# Mutating a minibinder against a Syntrophotalea DUF1858 protein

A phenylalanine, presented on a short helix beside a histidine, is the most distinctive residue of this site on the DUF1858 domain-containing protein from Syntrophotalea. Opposite it lies a helical minibinder of 92 residues. No experiment stands behind what follows: structures and binding outcomes alike are computed predictions.

Target sequence: MKKHIINGEMKIWDVIQDYPETYGIFRQFGYPDIRKGDTAVTSHFMKLRTAAHAYHIDLDKLLEALNDAIAGHDRGACATRH

Starting binder: SSELRRELMRMLEEIKKLLKEGKNPLPVLPRFFRLLLNASREIQREAIEILKEILEELGYDDLFEMVEEFEDYYEELMKRREEGGGEEEFAQ

Predicted starting complex, target first:
Amino acid sequence: MKKHIINGEMKIWDVIQDYPETYGIFRQFGYPDIRKGDTAVTSHFMKLRTAAHAYHIDLDKLLEALNDAIAGHDRGACATRH
Amino acid sequence: SSELRRELMRMLEEIKKLLKEGKNPLPVLPRFFRLLLNASREIQREAIEILKEILEELGYDDLFEMVEEFEDYYEELMKRREEGGGEEEFAQ
Repeated sequence: MKKHIINGEMKIWDVIQDYPETYGIFRQFGYPDIRKGDTAVTSHFMKLRTAAHAYHIDLDKLLEALNDAIAGHDRGACATRH
Repeated sequence: SSELRRELMRMLEEIKKLLKEGKNPLPVLPRFFRLLLNASREIQREAIEILKEILEELGYDDLFEMVEEFEDYYEELMKRREEGGGEEEFAQ
């Protein structure tokens, strides 16, 4: 089974739709709240690499955090904790 | 409409001012793009050309690329409309 790897060519909206757990990570790195209408618009077309550059976010650190979040989910251990 | 065109031009002036002052225009840009989606093709082309000139002159390559990403997204939306897609896809 292959892991889904988030990369800089993916759009912000698509990442969050596929992996809702990543929403908080974007906020932690300084991206505006996508639930606000204007930001929702840009999230539909802006790629992660473009957003990182525009908002002065370290793309490599953002991608690492995003992929760590889905890898932890993928390990299953968190979902089966007692 | 002429009201929408005037608002877009006002926002372009605000964006230019922010960039010349070294300030981040991103609080204004999402609204600009949202309004741009509602504009006629002619108004869109005019506003985008002006924005690209500002960004190129001031050397904001990151923001210039964001404008190009909008253009690609808009073309995709128009293609969907021609194939029977509704305009409401974005408004959800």

The phenylalanine is target F45. In the starting model it meets F33 from the binder's second helix and E69, F70 and Y73 from its fourth. The second helix also runs past target D38, V41, T42, A54 and Y55, while the fourth reaches target H44, M46, K47, R49, T50 and H53. Each trial mutates the best binder so far, called the incumbent, and is compared with it.

## Trial 1: K23→R and Y73→F

With K23→R and Y73→F, predicted affinity for the target is maintained. Binder position 23 lies in a loop and makes no steady contact with either side chain. On the fourth helix, F73 rests against target H44 and F45 as the tyrosine does, suggesting that this contact needs no hydroxyl. Binder L63 also comes to touch target A54. The starting design remains the incumbent.

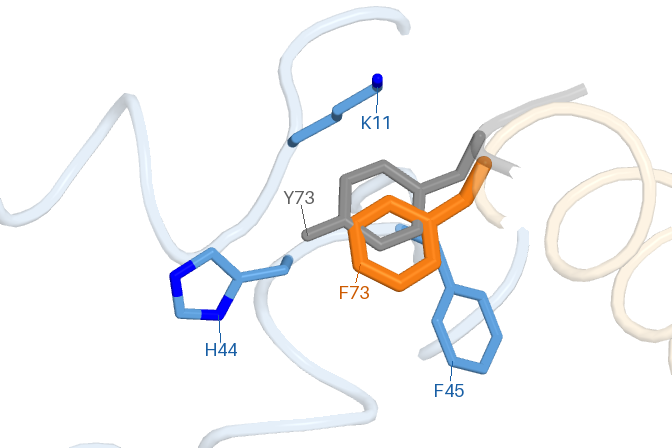
Y73→F beside target K11, H44 and F45, with the old side chain gray, the new one orange and target residues blue. Dashes in these pictures mark polar contacts in a single prediction; the discussion ignores those that don't recur across predictions.

## Trial 2: P30→Y, R34→L and E69→W

Following P30→Y, R34→L and E69→W, the target is expected to be bound worse than by the incumbent. The variant has no reliable placement, so only the old contacts can be read. Binder P30 touches target D38 and T42, R34 forms a salt bridge with D38, and E69 hydrogen-bonds to target T50 and the K47 backbone. Losing polar contacts while adding bulky rings could account for the decline, but the effects cannot be separated. All three mutations are dropped.

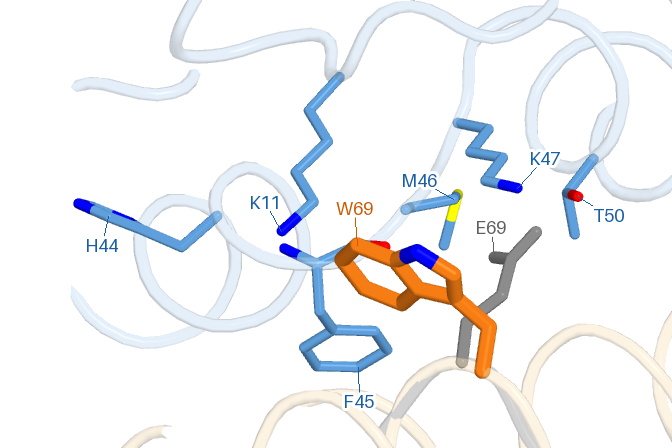
E69→W, overlaid on the incumbent's pose, near target F45, M46, K47 and T50.

## Trial 3: L19→A, R34→V and E76→M

In silico, L19→A, R34→V and E76→M together should raise affinity. On the binder's second helix, V34 keeps the arginine's contact with target D38 and V41 but gives up the salt bridge, so a compact side chain appears sufficient here. Binder positions 19 and 76, on the first and fourth helices, have no steady target contact before or after. The contacts do not reveal the source of the gain. This variant becomes the incumbent.

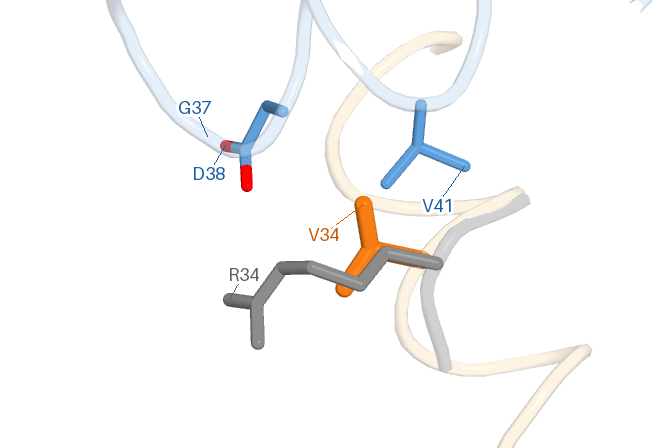
R34→V next to target G37, D38 and V41.

## Trial 4: L36→A and Y73→F

The computed affinity of the variant carrying L36→A and Y73→F comes out ahead of the incumbent's. Binder position 36, on the second helix, stays clear of the target, and F73 again preserves the contact with target H44 and F45. The contacts leave the improvement unexplained. Because Y73→F also belongs to the neutral pair in trial 1, the gain may depend on L36→A or on the changed background. Both mutations are carried forward.

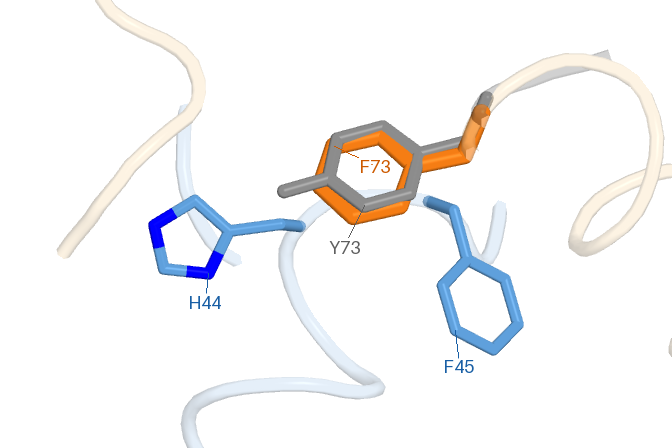
Y73→F alongside target H44 and F45.

## Trial 5: F70→Q and F73→M

Once the binder acquires F70→Q and F73→M, the complex is predicted to be far less stable. Both phenylalanines of this fourth-helix pair lie against target F45, and F73 also meets target H44. With them gone, no dependable binding mode emerges. A polar amide and a flexible thioether probably cover the target's ring less well than two aromatic side chains, although their separate costs are unknown. The incumbent stands.

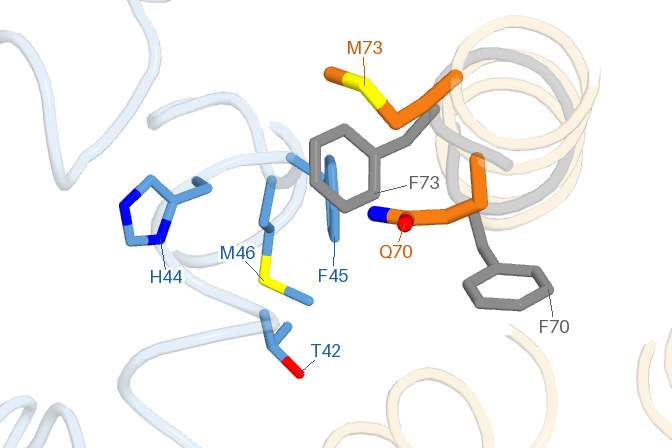
F70→Q and F73→M with target T42, H44, F45 and M46.

## Trial 6: D62→R, F70→R and F90→E

In this binder, D62→R, F70→R and F90→E sharply reduce predicted binding. In the incumbent, D62 leans on target H53, F70 on target F45, and the loop residue F90 only grazes target H44. The variant cannot be positioned with any certainty. Replacing a ring with a charge beside F45 is a plausible cause, and F70 is the position shared with trial 5, but the other mutations may contribute. None is retained.

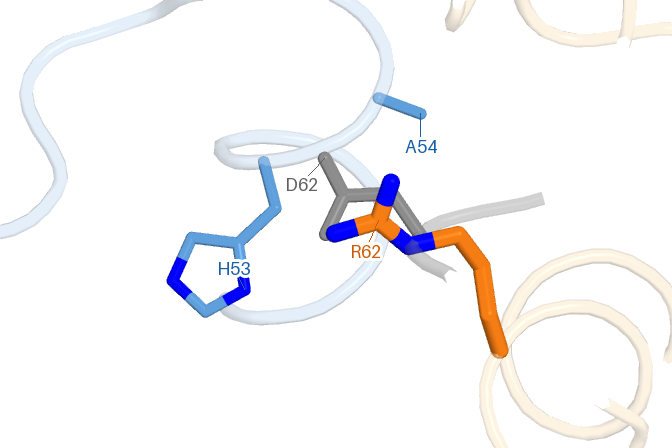
D62→R, superimposed on the incumbent's pose, near target H53 and A54.

## Trial 7: P30→E

With P30→E alone, predicted affinity improves. The proline, on the binder's second helix, touches only target D38 in the incumbent. Glutamate instead lies along target T39 and T42 and hydrogen-bonds to T39 and Y55, while binder F33 loses its contact with T42.

A carboxylate suits these hydroxyl-bearing neighbours. However, the gain could also reflect the longer side chain's reach, or the removal of a proline, which cannot donate a backbone hydrogen bond within a helix. E30 joins the incumbent.

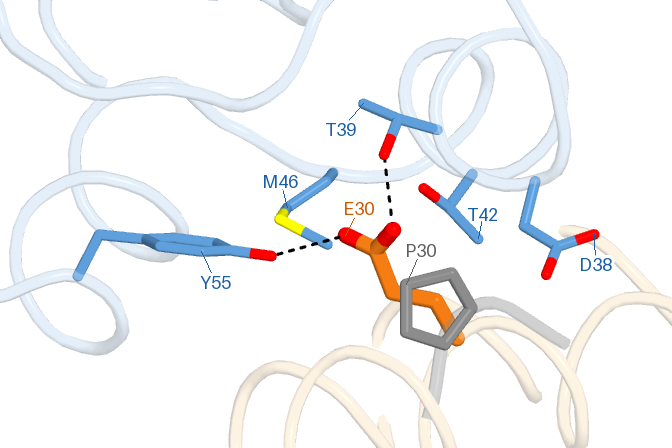
P30→E among target D38, T39, T42, M46 and Y55.

## Trial 8: D62→G and E65→P

Following D62→G and E65→P, the target is expected to be bound better than by the incumbent. Both positions lie early in the binder's fourth helix. Contact between position 62 and target H53 dwindles to almost nothing, and position 65 trades a salt bridge with target R49 for a faint touch on T50. These thinner contacts do not explain the gain. Glycine and proline may reshape the start of the helix favorably, but that is conjecture. Both are kept.

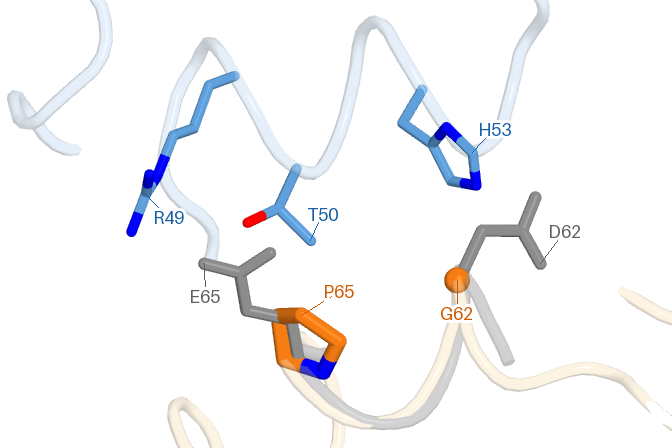
D62→G and E65→P opposite target R49, T50 and H53.

## Trial 9: F33→N and G62→E

In silico, F33→N and G62→E should lower affinity greatly. Binder F33 supplies the second helix's contact with target F45, whereas G62 scarcely reaches target H53. The variant settles into no trustworthy arrangement. Since earlier incumbents accommodate an acidic residue at position 62, suspicion falls mainly on the asparagine, a short polar substitute for a hydrophobic ring. The pair is discarded.

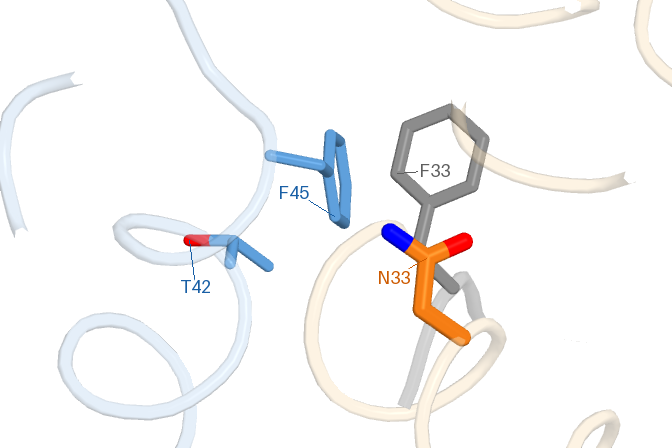
F33→N, placed on the incumbent's pose, beside target T42 and F45.

## Trial 10: F33→R and F70→Y

The computed affinity of the F33→R and F70→Y variant comes out far behind the incumbent's. Both mutations alter binder residues that touch target F45, and the resulting complex is too uncertain to interpret. Arginine would bring a charge to a nonpolar contact, and tyrosine would add a hydroxyl that may find neither room nor a partner. Either could be responsible, so tyrosine at position 70 cannot be judged separately. The incumbent is unchanged.

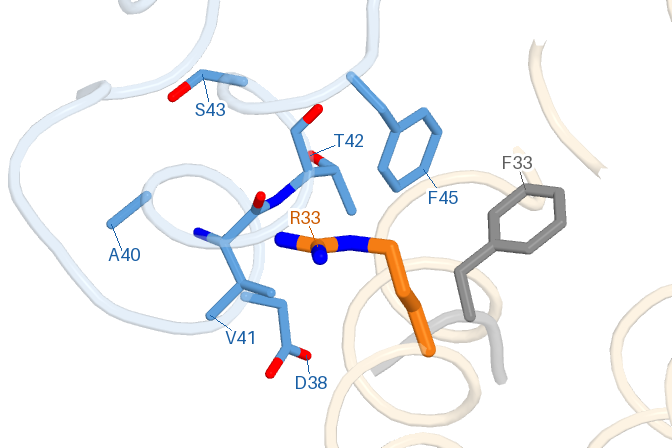
F33→R, overlaid on the incumbent's pose, with target D38, V41, T42 and F45.

## Trial 11: F33→M, Q44→A and L63→F

If the binder takes on F33→M, Q44→A and L63→F, the modelled complex is about as stable as before. Binder M33 maintains the contact with target F45. Set beside the asparagine and arginine variants, this suggests that position 33 needs hydrophobic bulk more than aromaticity.

Binder F63 engages target A54 less than the leucine does, binder position 44 on the third helix remains out of contact, and binder E30 loses its hold on target T39. The mutations are not adopted.

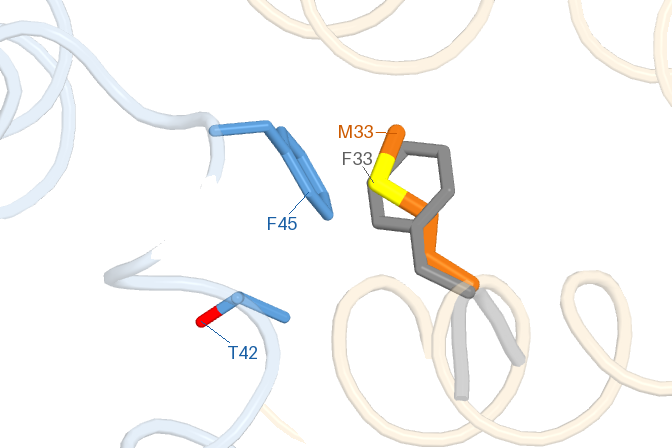
F33→M next to target T42 and F45.

## Trial 12: E30→L and I43→T

In this binder, E30→L and I43→T leave predicted binding essentially unaltered. In the current incumbent, E30 hydrogen-bonds to target T39, T42 and Y55. Leucine forfeits those bonds and retains only contact with T42, while binder position 43, on the third helix, makes no steady contact in either form. The glutamate's hydrogen bonds therefore seem dispensable, and its advantage over proline may lie in size or helix compatibility, which leucine shares. The incumbent keeps E30 and I43.

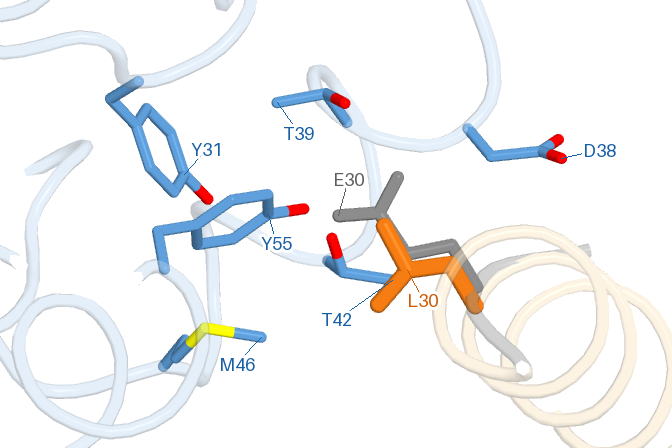
E30→L amid target D38, T39, T42 and Y55.

## Trial 13: G85→E and G86→D

With G85→E and G86→D, expected affinity holds roughly level. Both positions lie in the loop near the binder's C-terminus, and neither the glycines nor their acidic replacements engage the target steadily. The added charges probably face solvent. Neither mutation is carried forward.

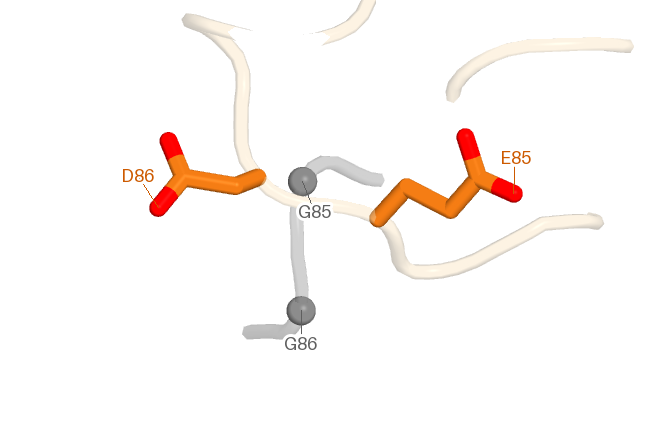
G85→E and G86→D, with no target residue near enough to be drawn.

## Trial 14: R31→H and V34→S

Following R31→H and V34→S, the target is predicted to be bound about as well as by the incumbent. On the second helix, binder H31 replaces the arginine's salt bridge to target D38 with a hydrogen bond. Binder S34 also hydrogen-bonds to D38 and stays against target V41, while binder E30 loses its bond to target T42. The aspartate appears to accept charged or neutral partners, with no net gain from the exchange. R31 and V34 stay.

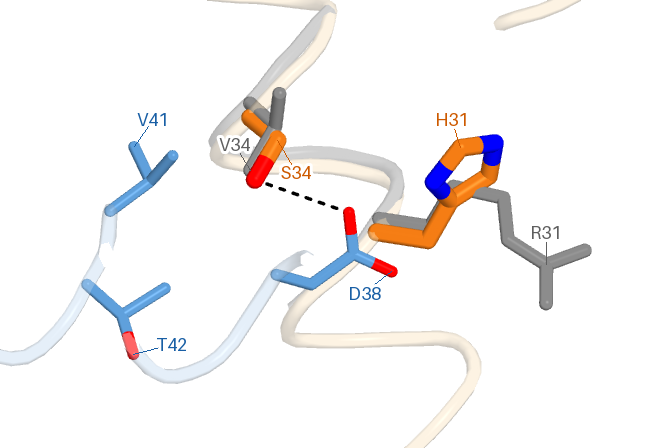
R31→H and V34→S facing target D38, V41 and T42.

## Trial 15: E49→K, E89→Q and F90→Y

In silico, E49→K, E89→Q and F90→Y should make little difference to affinity. Binder position 49 is on the third helix, positions 89 and 90 are in the terminal loop, and none has a steady target contact before or after. Even F90, which meets target H44 in the starting design, no longer belongs to the interface. The incumbent is retained.

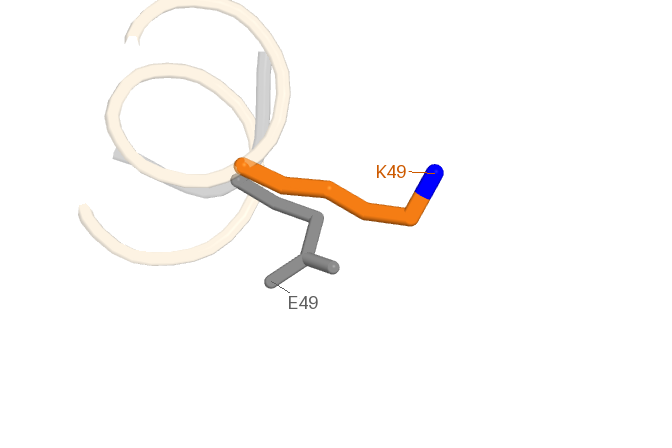
Binder mutation E49→K, with no target residue close enough to appear.

## Trial 16: E69→R

The computed affinity of the E69→R variant falls far below the incumbent's. Binder E69, on the fourth helix, lies against target F45, K47 and T50 and hydrogen-bonds to T50 and the K47 backbone. This single substitution leaves the binder without a credible docked position.

A carboxylate can accept hydrogen bonds from a backbone amide and a threonine hydroxyl. Arginine cannot take that role, is larger, and brings positive charge toward target K47. Loss of this polar fit is the likely cause, consistent with the decline that accompanies tryptophan in trial 2. E69 is kept.

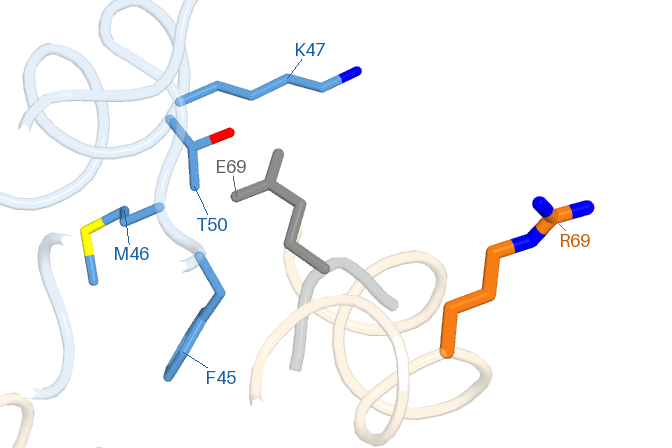
E69→R, superimposed on the incumbent's pose, near target F45, M46, K47 and T50.

## Trial 17: P65→L and E69→G

Assuming the binder acquires P65→L and E69→G, the complex is expected to be much less stable. Binder P65 only brushes target T50, whereas glycine at position 69 removes the entire side chain that bonds to T50 and the K47 backbone, and may loosen the helix. No well-defined complex results. The missing glutamate is the likelier cause, though an effect of the leucine cannot be excluded. Both mutations are set aside.

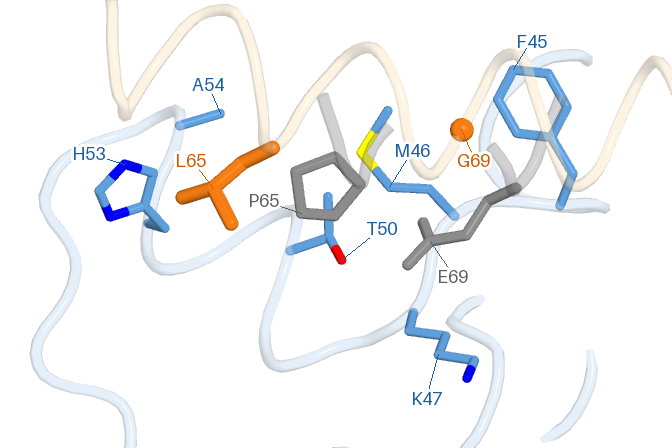
P65→L and E69→G, laid over the incumbent's pose, with target F45, K47, T50 and H53.

## Trial 18: E69→R and F73→Q

In this binder, E69→R and F73→Q cause a large drop in predicted binding, and the variant's position on the target is unresolved. The pair removes both the glutamate's hydrogen bonds and the ring that meets target H44 and F45. Because E69→R alone produces a large loss, this trial says little about glutamine at position 73. The incumbent stands.

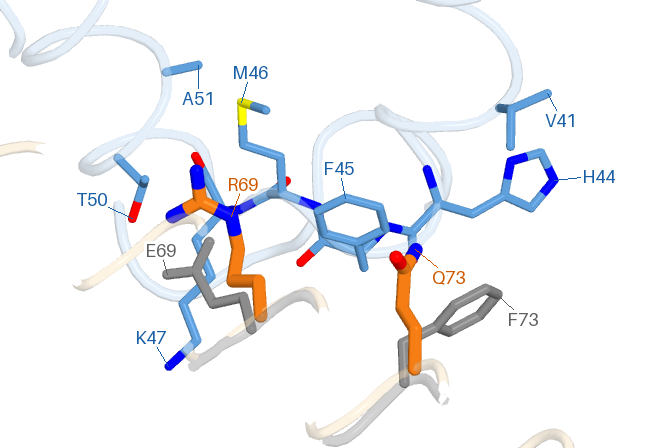
E69→R and F73→Q, overlaid on the incumbent's pose, with target H44, F45, K47 and T50.

## The resulting design

The best design is the incumbent established in trial 8, carrying L19→A, P30→E, R34→V, L36→A, D62→G, E65→P, Y73→F and E76→M. It is predicted to bind far better than the starting design, with a confidently modelled interface.

Final binder: SSELRRELMRMLEEIKKLAKEGKNPLPVLERFFVLALNASREIQREAIEILKEILEELGYDGLFPMVEEFEDFYEMLMKRREEGGGEEEFAQ

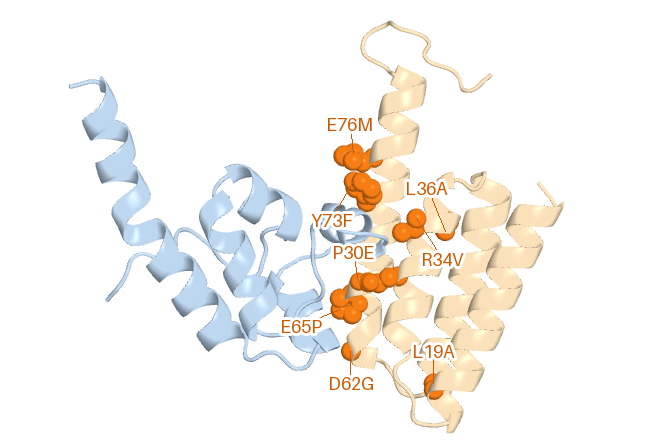
The whole final complex, with the target pale blue, the binder pale orange and side chains that differ from the start shown as orange spheres.

## What the target wants from a binder

The predictions favor hydrophobic cover for target F45, supplied by binder positions 33, 70 and 73. Phenylalanine or methionine serves at 33, phenylalanine is the only supported choice at 70, and phenylalanine or tyrosine serves at 73, which also meets target H44. Beside this cluster they favor glutamate at binder position 69, hydrogen-bonded to target T50 and the K47 backbone.

The surrounding positions are more permissive in the models. Binder position 30 does better with glutamate than proline near target T39, T42 and Y55, and leucine appears comparable. Around target D38 and V41, binder position 31 accommodates arginine or histidine, and position 34 valine or serine. Binder L26, L63 and M66 complete the nonpolar contact with target A54, Y55 and M46, although L26 and M66 are never varied. Glycine at binder position 62 and proline at 65 are favored as a pair, and the starting salt bridges from positions 34 and 65 appear unnecessary.

The predictions argue most directly against replacing binder E69, especially with arginine. They also disfavor polar or charged residues at binder positions 33 and 70, although that evidence comes from combined mutations. The substitutions tried in the terminal loop offer no predicted benefit.